Mutating a minibinder against a Bacillaceae recombinase family protein

The target is a recombinase family protein from Bacillaceae, possibly a single domain of it. The site is largely helical, with adjoining loops and a little strand, and mixes hydrophobic side chains with histidines and charged residues.

Target sequence: MFRQLKLAVGYIRTASLETDVENIVRLKQERISRYCTTRSILIEEIIVDRGSSGLSPLVMRIGGGMLIDYIMKGETDCIVVHHLFELSRDIEELHCLLKIFKEKGITLIDLSILDSEKML

Starting sequence of the 65-residue binder: DEDYREIFKIIKKQLKRLIEDSDGPDRDELMEAYQEVEDILDSPPDDDEYKRYFREIEKIFERNL

Modelled complex:
Amino acid sequence: MFRQLKLAVGYIRTASLETDVENIVRLKQERISRYCTTRSILIEEIIVDRGSSGLSPLVMRIGGGMLIDYIMKGETDCIVVHHLFELSRDIEELHCLLKIFKEKGITLIDLSILDSEKML
Amino acid sequence: DEDYREIFKIIKKQLKRLIEDSDGPDRDELMEAYQEVEDILDSPPDDDEYKRYFREIEKIFERNL
């Protein structure tokens, strides 16, 4: 099967289960969707881990486990996050993840470092 | 380690972005952190010191989550 489009998986993690969390998640989902749409990137899934610590291993989070499956099966070209620390707040885990992304040819897109003027 | 340097290069970009969006006293703290990251990248420390710096910088970002 010939694939012409880039495929992305979005990942969102919130540390809190506060009443405002669903609004925050919705806005983050919209920003990921907007980034991908303007770049002709097809979103496979936007995974959300609510009330999850960035210090817990990614594989142990329900959504994180799903993200690991995409990575290990080679089913995505891009991972889109709002901030690197949503993936992990553990530098050793981040180091391992970045190595895996490079080995698998996965592009990490961190929306926090993009020029907001060019994104909007 | 060179791989930790890639993480700190990303952090540098994140700090630059926050500085561009801030004014007032918070900006001074961000600029100081940015200088510390530049110093780390110029003269890379050992792994234990990398982890210590990472934790200090993480506290700055914790306020912006």
């Amino acid at each position: 099967m010939f694939r012409q489009l880039k495929l992305a998986v979005g990942y969102i993690r919130t540390a809190s289960l506060e009443t405002d969390v669903e609004n925050i998640v919705r806005l983050k989902q919209e920003r990921i969707s907007r980034y991908c749409t303007t770049r002709s990137i097809l979103i496979e899934e936007i995974i959300v881990d609510r009330g999850s610590s960035g210090l817990s291993p990614l594989v142990m989070r329900i959504g994180g486990g799903m993200l690991i499956d995409y990575i290990m099966k080679g089913e995505t070209d891009c991972i889109v996050v709002h901030h690197l620390f949503e993936l992990s707040r553990d530098i050793e885990e981040l180091h391992c993840l970045l190595k895996i992304f490079k080995e698998k040819g996965i592009t990490l897109i961190d929306l926090s470092i993009l020029d907001s003027e060019k994104m909007l | 380690d060179e791989d930790y340097r890639e993480i700190f290069k990303i952090i540098k970009k994140q700090l630059k972005r926050l500085i561009e969006d801030s004014d007032g006293p918070d900006r001074d703290e961000l600029m100081e952190a940015y200088q510390e990251v530049e110093d780390i990248l110029d003269s890379p420390p050992d792994d234990d010191e990398y982890k210590r710096y990472f934790r200090e910088i993480e506290k700055i970002f914790e306020r912006n989550l």

The binder meets the site with helices 1 and 3. All structures and binding effects here are computed, not measured. Each trial mutates the parent sequence, meaning the best binder so far, and is compared with it.

Trial 1 is Q14Y/E58Q, and its predicted effect on binding is strongly unfavorable. In the parent, Q14 on helix 1 hydrogen-bonds to target H83 and D110, while E58 on helix 3 forms a salt bridge with target R89. The variant cannot be placed reliably. A bulky ring in a polar spot or the lost charge could be responsible.

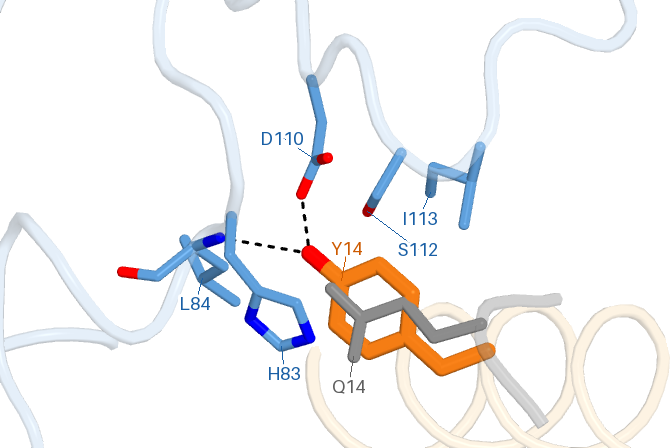
Q14Y near target H83, D110 and I113, with the old side chain gray, the new one orange and target residues blue. In every panel, a dashed line is a polar contact in that particular model; the discussion ignores those that don't recur across predictions.

Trial 2 is R17M/K51R, and the predicted affinity declines. R17 on helix 1 only grazes the target loop around L114, whereas methionine rests against target D115, a poor partner for a nonpolar group. On helix 3, R51 keeps the lysine's salt bridge to target E92 and adds contact with target I91. Neither mutation can be blamed separately.

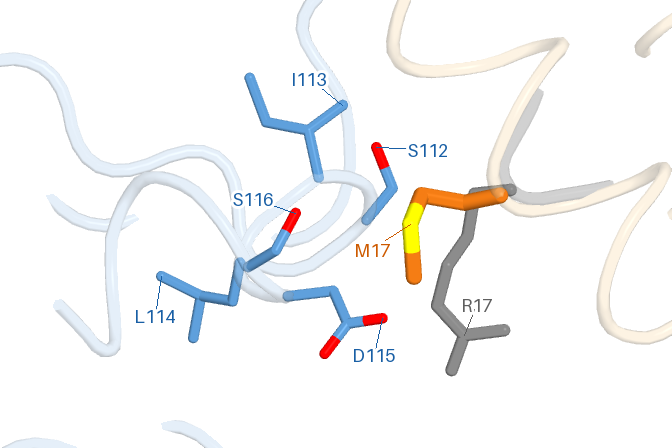
R17M beside target S112, L114, D115 and S116.

In trial 3, bearing Q14S, the binder is predicted to bind with about unchanged strength. Serine keeps a hydrogen bond to target H83 and trades the one to target D110 for target S112, losing the packing on H83 and I113. A small polar side chain appears sufficient here, and the parent stays.

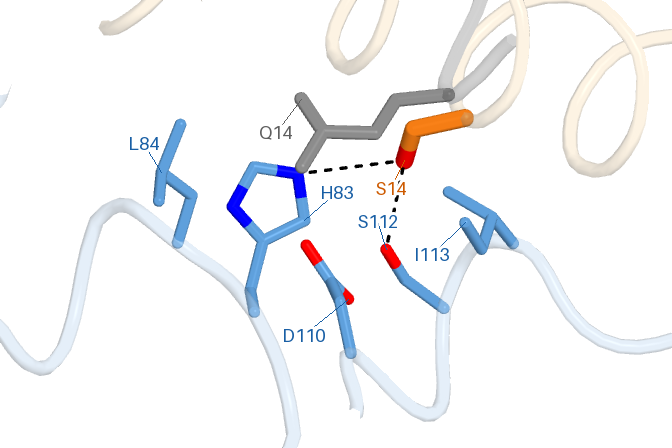
Q14S near target H83, D110, S112 and I113.

In trial 4, the predicted affinity of I10T/R17L trails the parent's by a wide margin. I10 on helix 1 normally lies against target L84, and the variant has no dependable pose. Threonine may weaken that hydrophobic contact, although this is also another losing variant with a nonpolar residue at binder position 17.

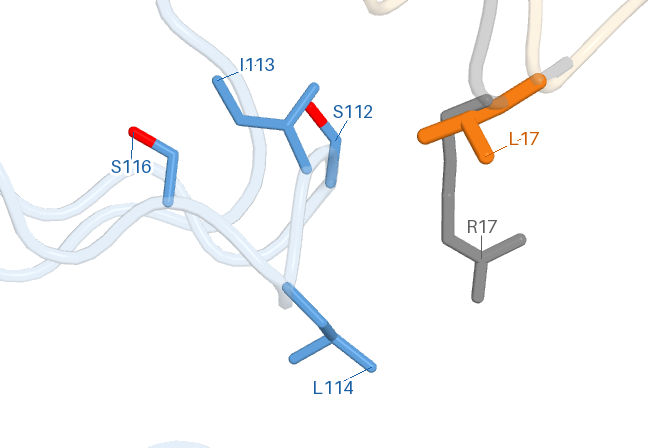
R17L beside target S112, I113, L114 and S116.

Trial 5 is F54Y, and its computed effect is unfavorable. F54 on helix 3 sits among target F85, R89, I91 and L94. Tyrosine gains a hydrogen bond to the R89 backbone but loses L94, while binder D1 picks up target H95. The hydroxyl seems a poor trade in this mostly hydrophobic pocket.

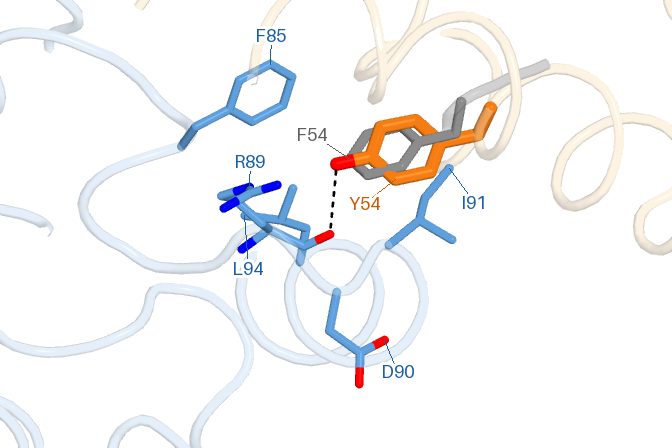
F54Y among target F85, R89, I91 and L94.

Trial 6 is Y4K/F61W, and the predicted affinity falls sharply. Y4 on helix 1 covers target I91 and H95, and F61 on helix 3 covers target H83 and F85. The variant's placement is uncertain. Either swapping a ring for a flexible charge or enlarging the other ring could spoil the fit.

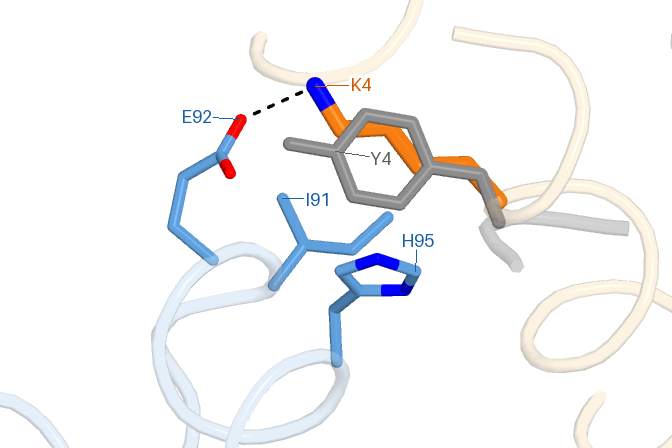
Y4K near target I91, E92 and H95.

In trial 7, bearing D3I, the binder is predicted to bind more strongly. D3 on helix 1 hydrogen-bonds to target H95. Isoleucine gives up that bond but packs against target H95, L98 and K99, while binder D1 takes over the hydrogen bond. Elsewhere, binder K51 gains contact with target I91, and binder E58 stops packing on target R89 but keeps the salt bridge. Wider nonpolar coverage of the target helix probably explains the gain. D3I joins the parent sequence.

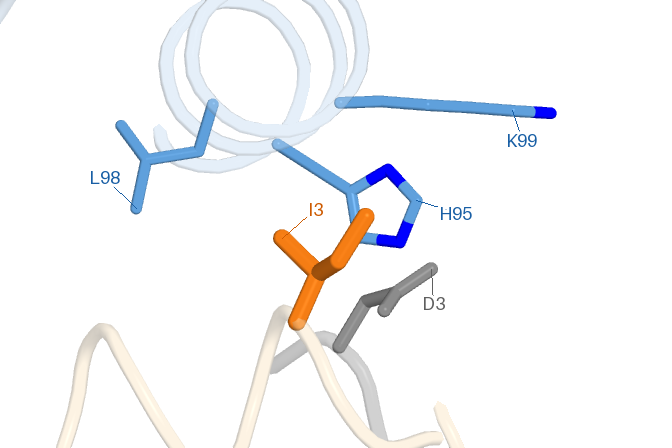
D3I beside target H95, L98 and K99.

In trial 8, the modelled affinity of Y4F trails the parent's. Phenylalanine still contacts target I91 and H95, but binder I3 loses target L98. The tyrosine hydroxyl may help position the start of helix 1, though it has no evident hydrogen-bond partner on the target.

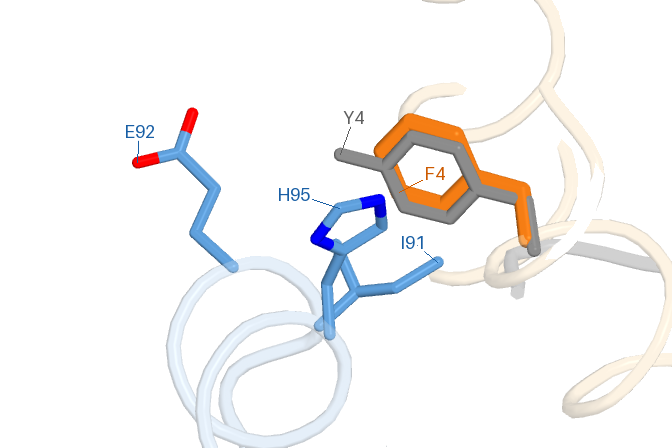
Y4F near target I91, E92 and H95.

Trial 9 is Y4F/F61Y, and its predicted effect is unfavorable. Both rings keep their target partners, I91 and H95 for F4, and H83 and F85 for Y61. Binder E2 gains a salt bridge to target K102, and binder L65 loses target H83. Y4F alone fares similarly, so this says little against F61Y.

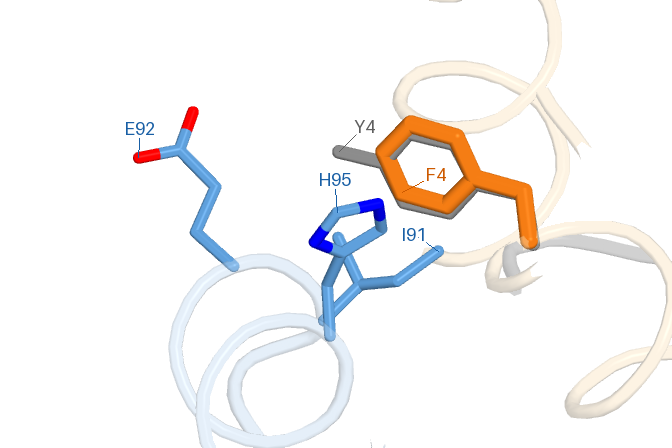
Y4F, from the double mutant, near target I91, E92 and H95.

Trial 10 is E20K, and the predicted affinity holds roughly steady. Neither side chain at this helix 1 position makes lasting contact with the target, which probably explains why the charge reversal is tolerated. Binder I3 loses target L98 here too, so that loss alone is unlikely to explain Y4F. The parent stays.

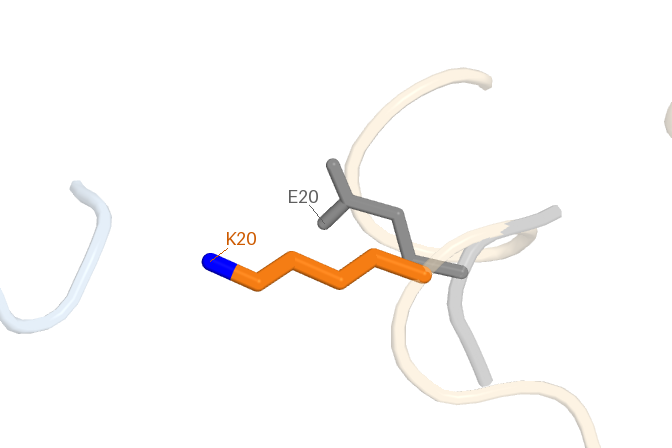
E20K, with no target residue close enough to be drawn.

In trial 11, bearing I7Q/F54I, the binder is predicted to bind far less strongly. I7 on helix 1 and F54 on helix 3 both pack against target L94, and no convincing pose emerges without them. Making one polar and shrinking the other plausibly undermines the hydrophobic center of the interface, though their shares are unknown.

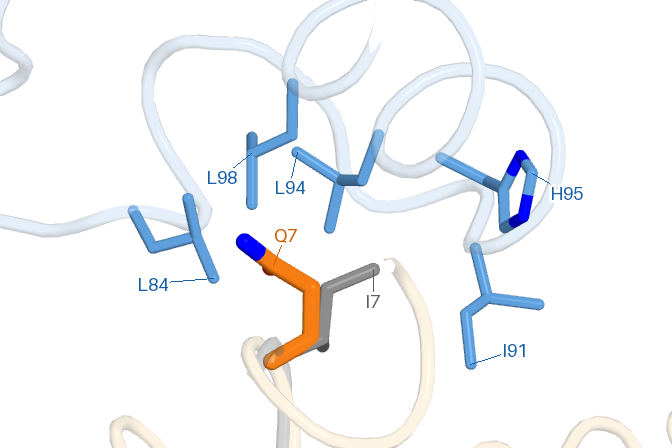
I7Q laid onto the parent's pose, near target L84, L94, H95 and L98.

In trial 12, the computed affinity of D1E/F61K is far below the parent's. D1, in the binder's N-terminal loop, hydrogen-bonds to target H95, and F61 lies on target H83 and F85. The variant has no reliable pose. Replacing the ring with a charge is the more drastic chemistry, but the longer acid may contribute.

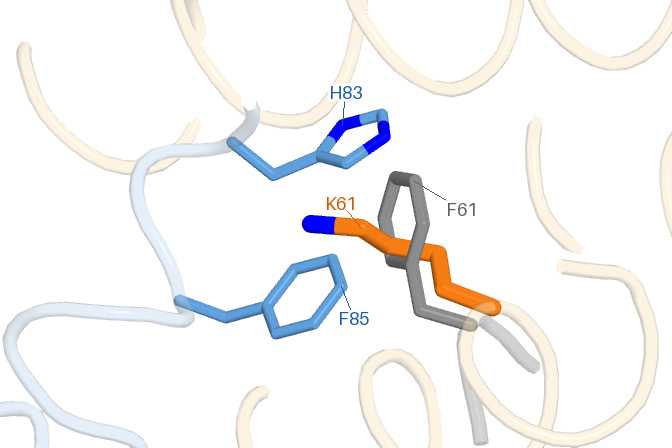
F61K beside target H83 and F85.

Trial 13 is Y4I, and its predicted effect is strongly unfavorable. Isoleucine keeps target H95 but loses target I91, as does binder K51, while binder E58 regains packing on target R89. A shorter, branched side chain apparently cannot span the surface that a ring covers.

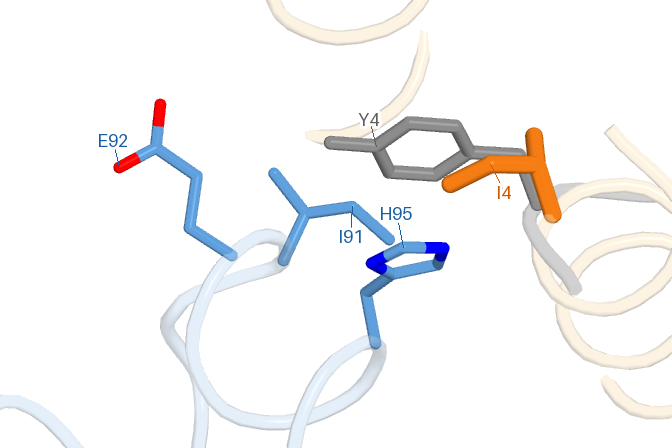
Y4I near target I91, E92 and H95.

Trial 14 is Y50E/F61Q, and the modelled affinity drops steeply. Y50 on helix 3 only brushes target I91, while F61 rests on target H83 and F85. The resulting pose is unreliable. This fits a need for a ring at binder position 61, but an acid near target I91 could also be costly.

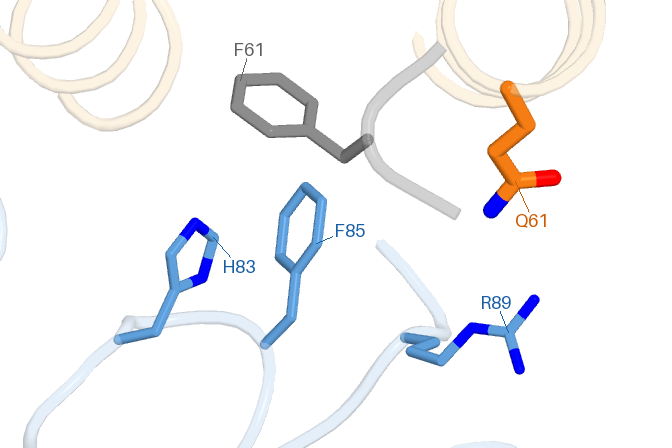
F61Q laid onto the parent's pose, near target H83, F85 and R89.

In trial 15, bearing I3W, the binder is predicted to bind much more weakly. Isoleucine fits against target H95, L98 and K99, whereas the tryptophan variant finds no convincing placement. The indole is probably too large, so hydrophobicity alone does not suffice here.

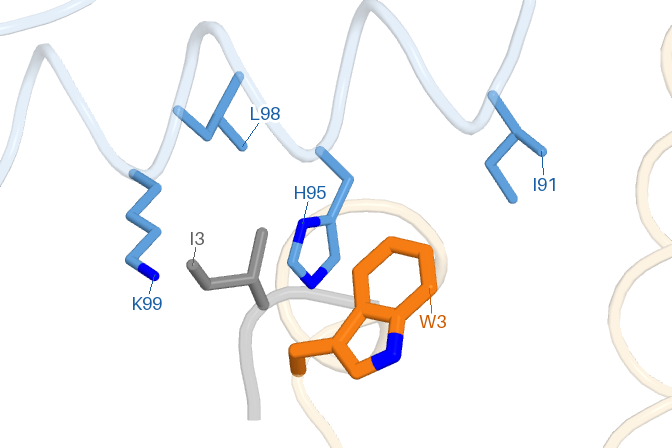
I3W laid onto the parent's pose, near target I91, H95, L98 and K99.

In trial 16, the predicted affinity of E58D/F61Y exceeds the parent's. The shorter D58 keeps the salt bridge to target R89 and the contact with target F85, and Y61 still lies on target H83 and F85. Binder I7 loses target H95. These contacts do not explain the gain, and neither mutation is tested alone. Both join the parent sequence.

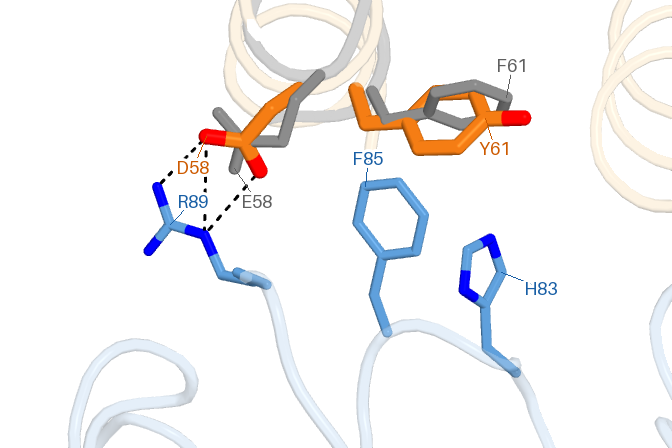
E58D/F61Y beside target H83, F85 and R89.

Trial 17 is Y4F/I11L, and its computed effect is strongly unfavorable. F4 retains target I91 and H95. I11 on helix 1 has no lasting target contact in this parent, whereas leucine reaches target F85, and binder Q14 gains a hydrogen bond to target S112. The added contacts leave the loss unexplained. It is larger than for Y4F alone, which may implicate I11L, but the parent has changed too.

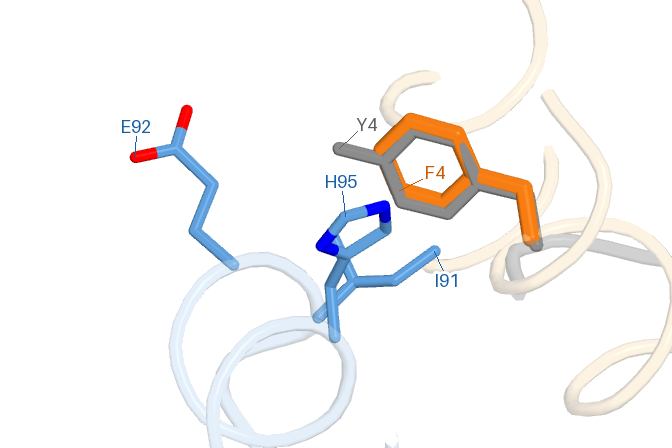
Y4F, from the variant also carrying I11L, near target I91, E92 and H95.

Trial 18 is E6G, and the predicted affinity declines sharply. E6 on helix 1 forms a salt bridge with target K102, and glycine makes no steady contact. Binder Q14 again gains a hydrogen bond to target S112. Glycine both removes the charge pair and tends to destabilize helices, and either could matter.

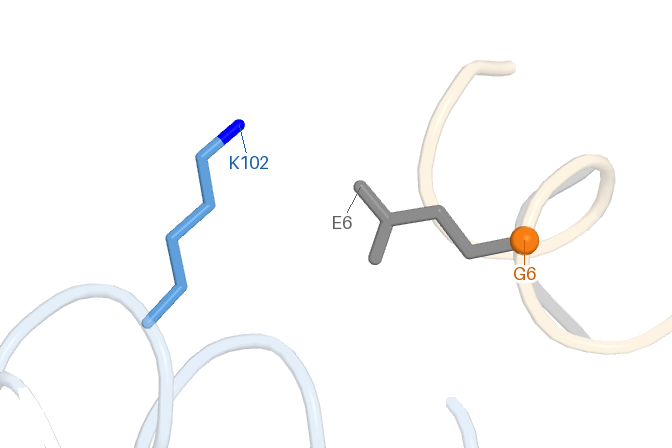
E6G beside target K102.

The best design overall comes from trial 16 and carries D3I/E58D/F61Y. It is predicted to bind far better than the starting binder, with a confidently modelled interface.

Final sequence: DEIYREIFKIIKKQLKRLIEDSDGPDRDELMEAYQEVEDILDSPPDDDEYKRYFREIDKIYERNL

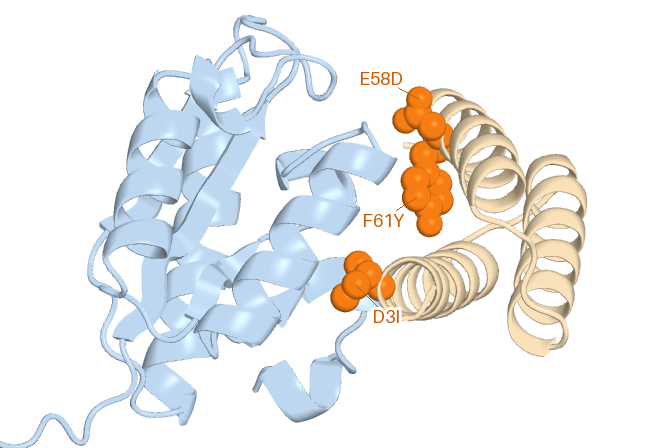
The final complex, with the target pale blue, the binder pale orange and side chains that differ from the start as orange spheres.

Against this target, the predictions favor a hydrophobic center supplied by helices 1 and 3. Binder position 3 does best with isoleucine against target H95, L98 and K99, position 4 with tyrosine over target I91 and H95, and position 54 with phenylalanine among target F85, R89, I91 and L94. They also support keeping binder I7 and I10 on target L94, L98 and L84, and phenylalanine or tyrosine at position 61 on target H83 and F85, although that evidence comes from paired mutations.

Around the center, the predictions favor complementary polar groups: binder E6 facing target K102, K51 facing target E92, and acids at 58 and 62 facing target R89, with the last of these untested. Glutamine or serine at binder position 14 can hydrogen-bond to target H83, and binder R17 reaches the target L114 backbone in the final model. They disfavor tryptophan at binder position 3, any tested replacement of Y4, tyrosine at 54 and glycine at 6. More tentatively, they argue against nonpolar residues at 17 and against lysine, glutamine or tryptophan at 61.